Mutating a nanobody against an Anaerococcus NADH dehydrogenase subunit

Target, from the 24 kDa subunit of respiratory-chain NADH dehydrogenase: MKIQVCAGARCTMLGSDIIYNRLSDFVEEFNNRIYKGDLDVQEIELEIEMVTCNDVCKKNKKNSPVVIVDGKIFTNAKTQVIMEYILDKAFEENFK

Starting nanobody: EVQLVESGGGLVQAGGSLRLSCVASGITGPIEYMAWYRQPPGNERDWVATIFNNFDFFADSVKGRFTVSRDNAKNTLYLQMNSLEPEDTATYYCWDGGRKIWGQGTLVTVSS

Folding the sequences together gives this model.
Amino acid sequence: MKIQVCAGARCTMLGSDIIYNRLSDFVEEFNNRIYKGDLDVQEIELEIEMVTCNDVCKKNKKNSPVVIVDGKIFTNAKTQVIMEYILDKAFEENFK
Amino acid sequence: EVQLVESGGGLVQAGGSLRLSCVASGITGPIEYMAWYRQPPGNERDWVATIFNNFDFFADSVKGRFTVSRDNAKNTLYLQMNSLEPEDTATYYCWDGGRKIWGQGTLVTVSS
């Protein structure tokens, strides 16, 4: 599962750096628990990166900050919303 | 049918502690994905903490003060709240993430 945080100037001004840092801590702990076998969730590895601005930010300034998770676009993104989405997907995969 | 019933709320002085319980009736398996939320008076419901399998994590405002635990034999989720502040005053709700159901809430009032 790939998490992409917008590195554009407006997104950064509106806290995308803070979102990236919090999500990075979450990603690191999640992956580490899977690696150690402490988290019984099937084969979900999280990746996070900063990406350059896309048309979503350019189209409407109210869309910032933008986060993209496996192609799903989150506008006016909040860390908790992204984490809940990730956990919902992980839970769904775990009980297939 | 599955129901969530919170308990343990009440009046406590700042610096005090409370433990909230959430009993999940009608569940036949271990607690895998549950959370605590709170709604301060006149405000929106805010996330507090989540337990997901053996992974737990917390809102920044409660890190180091609150912990979560579960007792699968009793189908109960706990929220241990320490070093309570007046800002922690809220109705606390239990949420089951797998079933997307809410409890009725339990009121916590922290006085100065």

The site is largely helical. Target Phe26, Phe30, Met83, Leu87, Phe91 and Phe95, with Leu39 in a loop, offer a hydrophobic surface, accompanied by charged residues such as Arg33, Glu84 and Asp88. Every structure and binding outcome here comes from computation, and none is measured. Numbering runs sequentially along each chain, without an antibody scheme. Each mutant is made from, and compared with, the working design, the best nanobody so far.

Problem. In the nanobody's CDR2, Phe52 lies against target Leu39, Val41, Leu87, Ala90 and Phe91, while Asn54 hydrogen-bonds with target Arg33 and Asp38. Any binding benefit from F52E with N54Q?

Solution. None. The pair is a predicted liability, with no reliable pose. Burying a charge among hydrophobic residues is probably costly, though the longer glutamine may also contribute. The starting nanobody remains the working design.

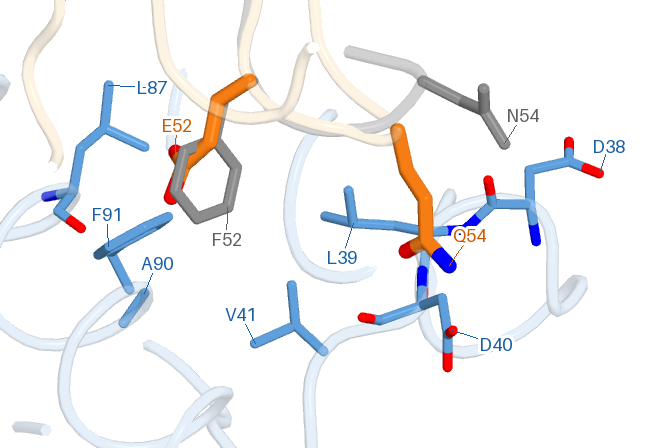
F52E and N54Q are overlaid on the earlier pose near target Leu39, Leu87 and Phe91, with old side chains gray, new ones orange and target residues blue. Dashes in these pictures mark polar contacts in a single prediction; only those that persist from model to model count as bonds in the text.

Problem. Nanobody Glu32, in CDR1, touches target Phe95, and Asn53, in CDR2, touches target Leu39. Gain, loss or no change from E32G with N53R?

Solution. A predicted loss, and the placement is uncertain. Glycine gives up a side chain and loosens the loop, while arginine adds bulk. Either could be responsible.

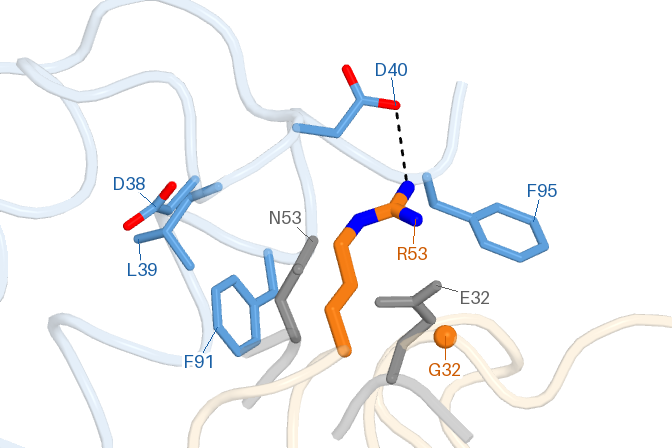
E32G and N53R are shown with target Leu39, Phe91 and Phe95.

Problem. Nanobody Tyr33, in CDR1, contacts target Leu87, Asp88 and Phe91 and hydrogen-bonds to that aspartate. Asn53 meets target Leu39. Is Y33H with N53D likely to harm binding?

Solution. Yes, likely harmful, with no convincing complex. Histidine is a smaller, more polar ring, and aspartate brings negative charge near an acidic target loop. Both are plausible causes.

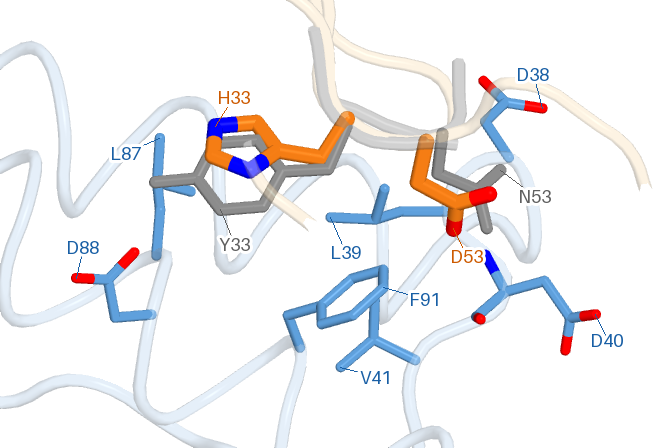
Y33H and N53D are overlaid on the earlier pose near target Leu39, Asp40, Asp88 and Phe91.

Problem. Nanobody Tyr33 and Asn54 supply hydrogen bonds to target Asp88, Arg33 and Asp38. Any binding benefit from Y33L with N54L?

Solution. None predicted. This mutant fares worse and has no dependable pose. Leucine offers neither a flat ring nor a polar side chain, but which replacement matters is unresolved.

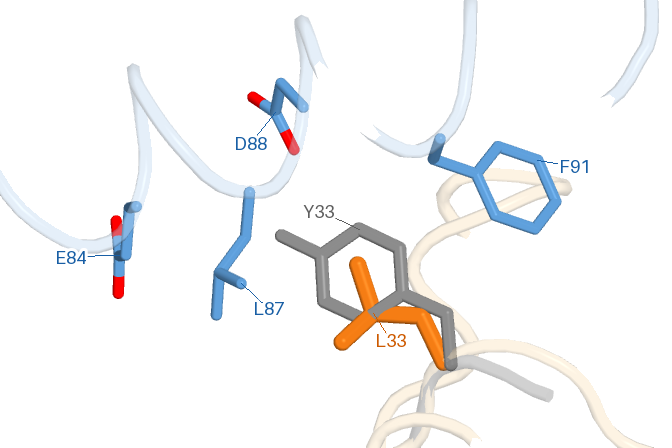
Y33L is overlaid on the earlier pose beside target Leu87, Asp88 and Phe91.

Problem. Nanobody Asn53 touches target Leu39, and Phe57, also in CDR2, rests against target Phe26, Met83 and Leu87. Gain, loss or no change from N53R with F57A?

Solution. A computed loss, without a trustworthy pose. Alanine probably leaves a gap where the ring sits. Arginine again comes with a second mutation, so its own effect is unknown.

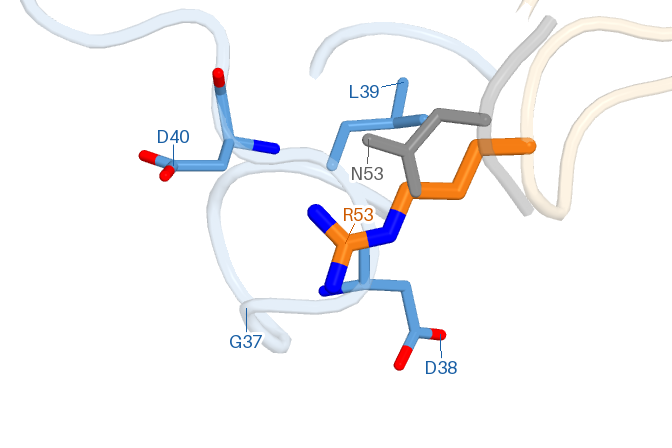
N53R is shown beside target Asp38, Leu39 and Asp40.

Problem. Nanobody Gly98, in CDR3, only grazes target Phe91. Is G98V likely to harm binding?

Solution. Yes, likely harmful, and no clear binding mode emerges. So light a contact explains little. The loop may need glycine's small size or backbone freedom.

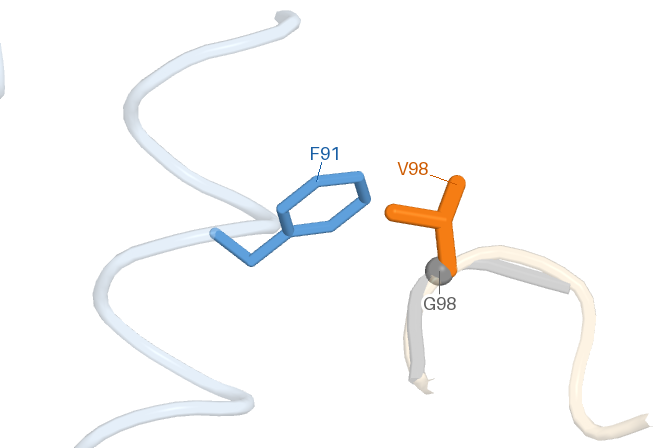
G98V is overlaid on the earlier pose next to target Phe91.

Problem. Nanobody Asn53 touches target Leu39, and Phe55, in CDR2, lies against target Phe26, Glu29, Phe30 and Arg33. Any binding benefit from N53K with F55L?

Solution. Yes, a predicted benefit, and this becomes the working design. Lys53 keeps target Leu39 and also reaches Phe95. Leu55 trades target Phe26 for Leu39 and retains its other partners. Lysine's long hydrocarbon stem and leucine's compact shape may both suit this surface, so neither gets sole credit.

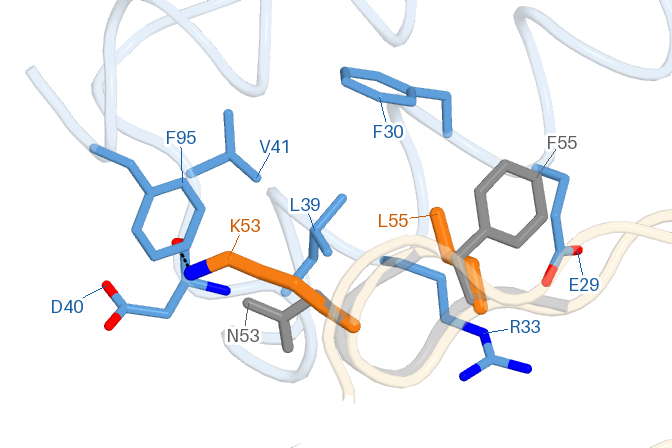
N53K and F55L are shown with target Phe30, Arg33, Leu39 and Phe95.

Problem. Nanobody Leu55 contacts target Glu29, Phe30, Arg33 and Leu39, while Phe57 contacts target Phe26, Glu29, Met83 and Leu87. Gain, loss or no change from L55W with F57W?

Solution. A predicted loss, with the pose in doubt. Two large rings so close together may crowd the interface, but that says little about either alone. The working design stays.

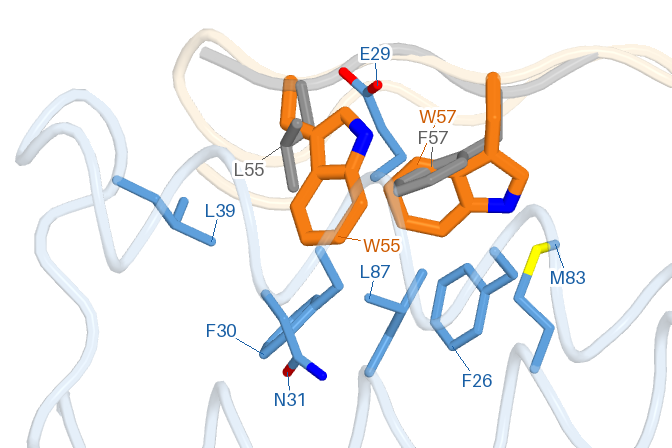
L55W and F57W are overlaid on the earlier pose near target Phe26, Phe30 and Leu87.

Problem. Nanobody Tyr33 contacts target Leu87, Asp88 and Phe91, hydrogen-bonding to Asp88. Phe52 meets target Leu39, Val41, Leu87, Ala90 and Phe91. Is Y33F with F52V likely to harm binding?

Solution. No, likely beneficial, and both mutations enter the working design. The pose shifts. Phe33 now meets target Asp88, Phe91, Glu92 and Phe95, and Val52 meets target Phe91 and Phe95. In the nanobody framework, Tyr37 sits more closely against target Glu84, and Trp47 exchanges target Gln80 for Glu84 and Leu87. Nanobody Asn54 loses its hydrogen bonds. The smaller side chains may together allow a snugger seating that outweighs the lost polar contacts.

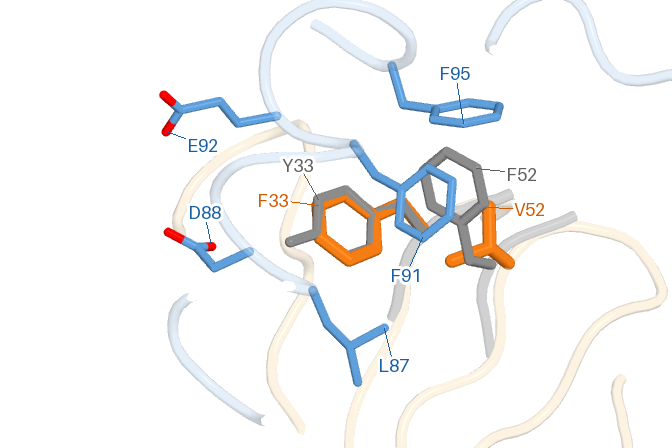
Y33F and F52V are shown near target Asp88, Phe91 and Phe95, with the old binder overlaid on the new pose.

Problem. Nanobody Glu32 touches target Phe95, and Phe33 spans target Asp88, Phe91, Glu92 and Phe95. Any binding benefit from E32P with F33S?

Solution. None. The pair is a large predicted liability and yields no credible pose. Serine removes the ring and proline restricts the backbone, either of which could disrupt CDR1.

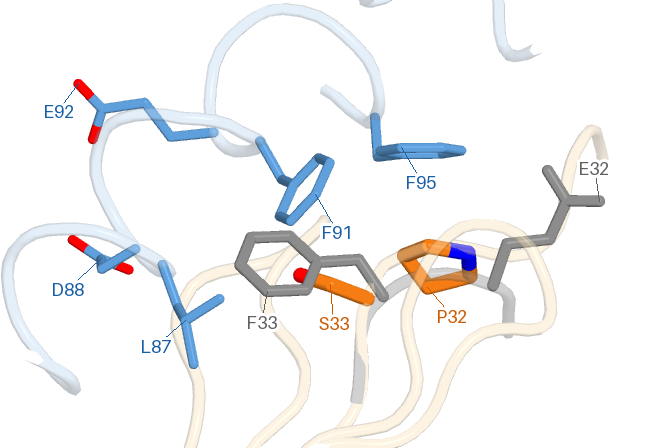
E32P and F33S are overlaid on the earlier pose beside target Phe91, Glu92 and Phe95.

Problem. Nanobody Val52 nestles against target Phe91 and Phe95. Gain, loss or no change from V52T?

Solution. A large predicted loss. The nanobody adopts a different pose, with Thr52 against target Tyr20. Threonine is shaped like valine but replaces a methyl with a hydroxyl, which suggests that this position needs to be nonpolar.

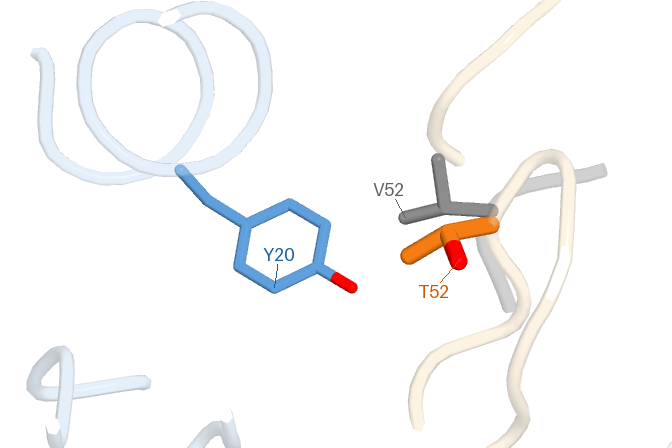
V52T is shown by target Tyr20, with the old binder overlaid on the new pose.

Problem. Nanobody Phe57 now sits against target Phe26, Phe30 and Leu87. Is F57S likely to harm binding?

Solution. Yes, likely very harmful, with no reliable placement. A small polar side chain presumably leaves this hydrophobic patch unfilled, in keeping with the earlier alanine mutant.

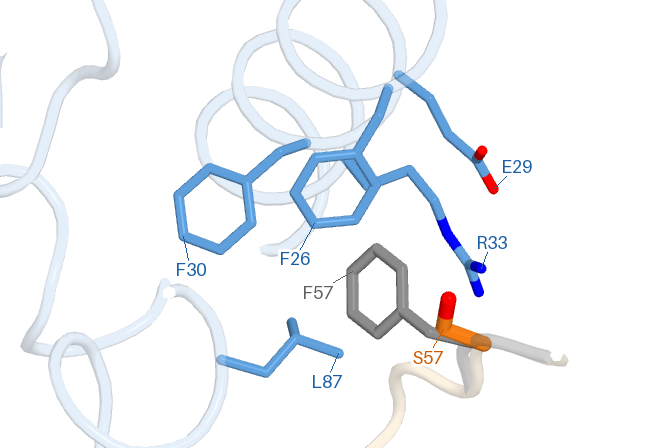
F57S is overlaid on the earlier pose near target Phe26, Phe30 and Leu87.

Problem. Nanobody Asp56, in CDR2, holds target Arg33 through a salt bridge and a backbone hydrogen bond. Gly98 brushes target Phe95 and Lys96. Any binding benefit from D56G with G98T?

Solution. None. Predicted binding is much worse and the pose is unresolved. The salt bridge is no longer possible, but threonine may also repeat valine's trouble at position 98.

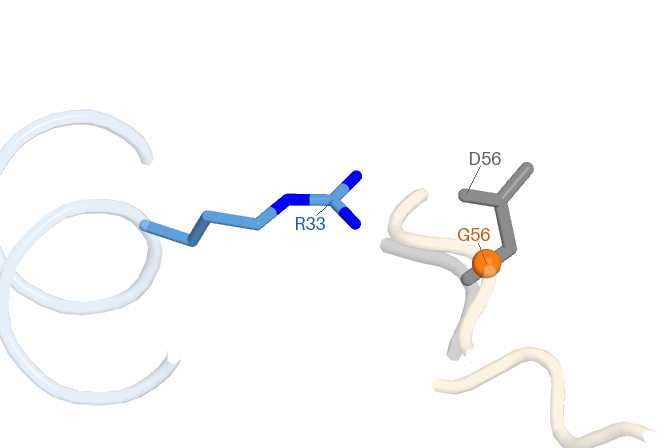
D56G is overlaid on the earlier pose beside target Arg33.

Problem. Nanobody Phe33 lies along target Asp88, Phe91, Glu92 and Phe95. Gain, loss or no change from F33K?

Solution. A computed loss. Lys33 forms a salt bridge with target Asp88, hydrogen-bonds to its backbone and still touches target Phe95. However, contact with target Phe91 goes, as does the bridge from nanobody Lys100 to target Glu92. The new charge pair apparently cannot make up for these.

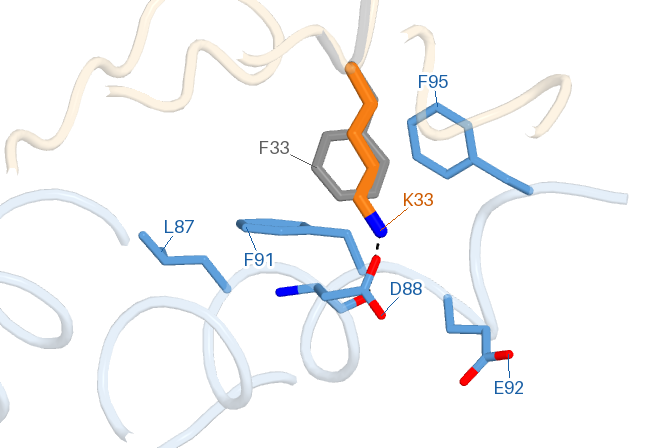
F33K is shown with target Asp88, Phe91, Glu92 and Phe95.

Problem. Nanobody Lys100, in CDR3, forms salt bridges with target Asp88 and Glu92. Is K100E likely to harm binding?

Solution. Yes, likely very harmful, and no dependable complex results. Reversing the charge probably turns attraction to these acids into repulsion.

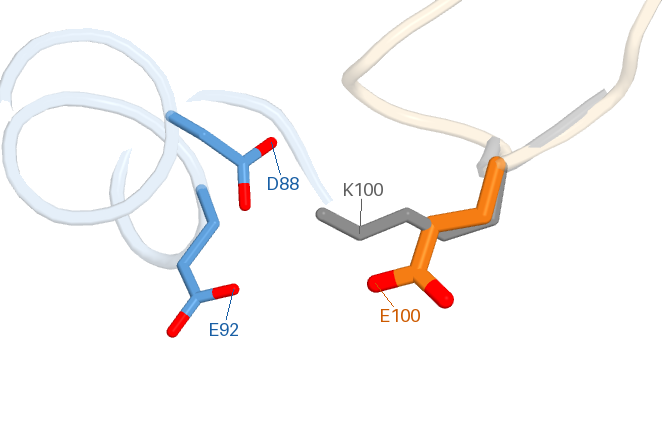
K100E is overlaid on the earlier pose near target Asp88 and Glu92.

Problem. Nanobody Phe57 contacts target Phe26, Phe30 and Leu87. Any binding benefit from F57W alone?

Solution. Yes, a predicted benefit, and it joins the working design. Trp57 keeps those partners and adds target Phe91, although a salt bridge from nanobody Lys63 to target Glu29 disappears. The larger ring probably covers the patch better. The earlier loss with tryptophan here may reflect the accompanying L55W or the pose before the shift.

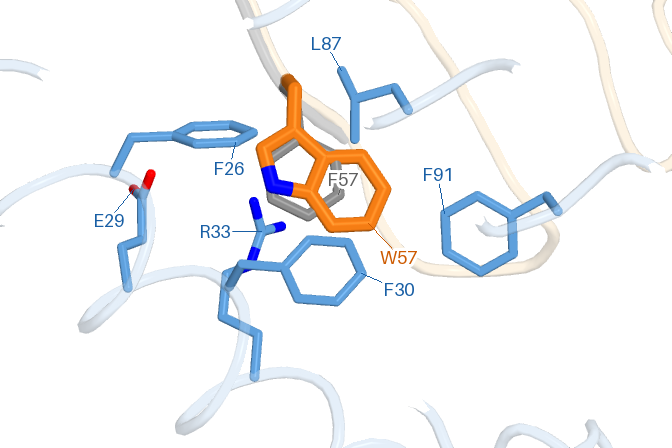
F57W is shown among target Phe26, Phe30, Leu87 and Phe91.

Problem. Nanobody Asp56 has a salt bridge and a backbone hydrogen bond with target Arg33. Gain, loss or no change from D56E?

Solution. Essentially no predicted change, so the working design keeps aspartate. Glu56 retains the hydrogen bond but not the salt bridge, while nanobody Trp57 gains contact with target Arg33. These effects may cancel, or the bridge may matter little.

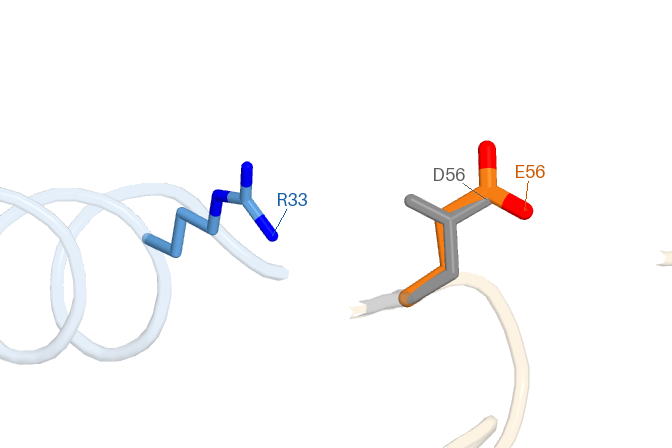
D56E is shown beside target Arg33.

Problem. Nanobody Lys53 touches target Leu39 and Phe95, and Asp56 pairs with target Arg33. Is K53M with D56E likely to harm binding?

Solution. Yes, likely very harmful. Met53 moves to target Phe30 and Arg33, Glu56 has no consistent partner, and nanobody Lys100 loses its bridge to target Glu92. Since D56E alone is about neutral, suspicion falls on K53M or the combination. A hydrocarbon stem without lysine's charged tip may not suffice.

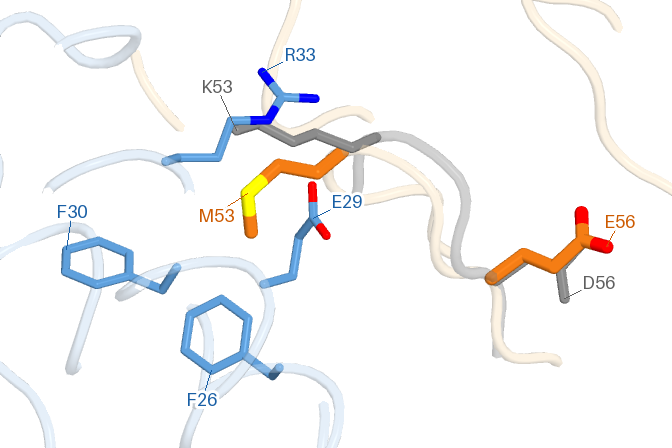
K53M and D56E are shown near target Phe30 and Arg33, with the old binder overlaid on the new pose.

Problem. Nanobody Lys100 bridges target Asp88 and Glu92. Any binding benefit from K100R?

Solution. None. It is a large predicted liability, with no convincing pose. The charge is unchanged, so the contacts offer no clear explanation. Arginine's broader tip may fit poorly.

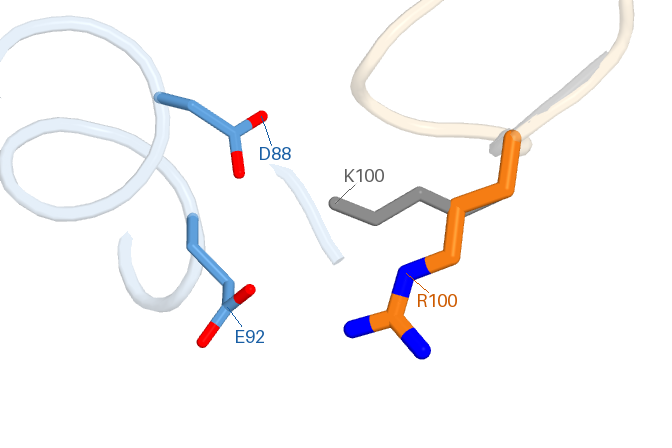
K100R is overlaid on the earlier pose near target Asp88 and Glu92.

The best design carries Y33F, F52V, N53K, F55L and F57W. It is predicted to bind far better than the start, though its modelled interface is only moderately confident.

Final nanobody: EVQLVESGGGLVQAGGSLRLSCVASGITGPIEFMAWYRQPPGNERDWVATIVKNLDWFADSVKGRFTVSRDNAKNTLYLQMNSLEPEDTATYYCWDGGRKIWGQGTLVTVSS

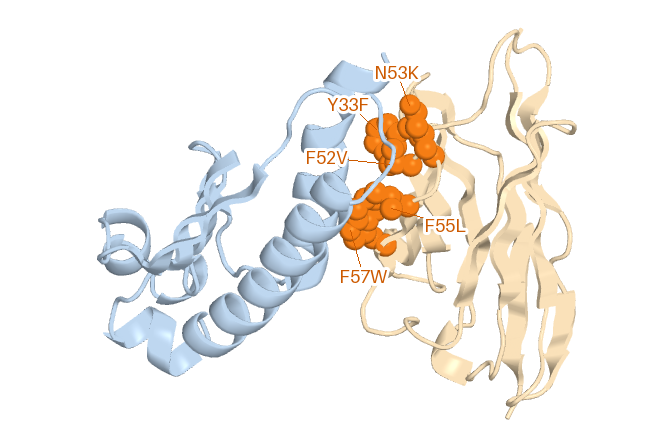
The final complex shows the target in pale blue and the nanobody in pale orange, with side chains that differ from the start as orange spheres.

For this target, the predictions favor close hydrophobic contact edged with well-placed charges. Nanobody position 57 wants a large aromatic, best of those tried tryptophan, against target Phe26, Phe30, Leu87 and Phe91. Phenylalanine at 33 and compact, nonpolar valine at 52 together cover target Phe91 and Phe95. Lysine at 53 and leucine at 55, also favored as a pair, engage target Leu39. Nanobody Tyr37 and Trp47 add framework contacts around target Glu84 but are untested.

At the edges, the predictions favor lysine specifically at nanobody position 100, facing target Asp88 and Glu92, and accept either acid at 56, beside target Arg33, while Lys53 is present. They argue against polar residues at 52, small ones at 57, giving up the ring at 33, branched replacements for nanobody Gly98 and paired tryptophans at 55 and 57. Even swaps as mild as V52T and K100R carry large predicted costs.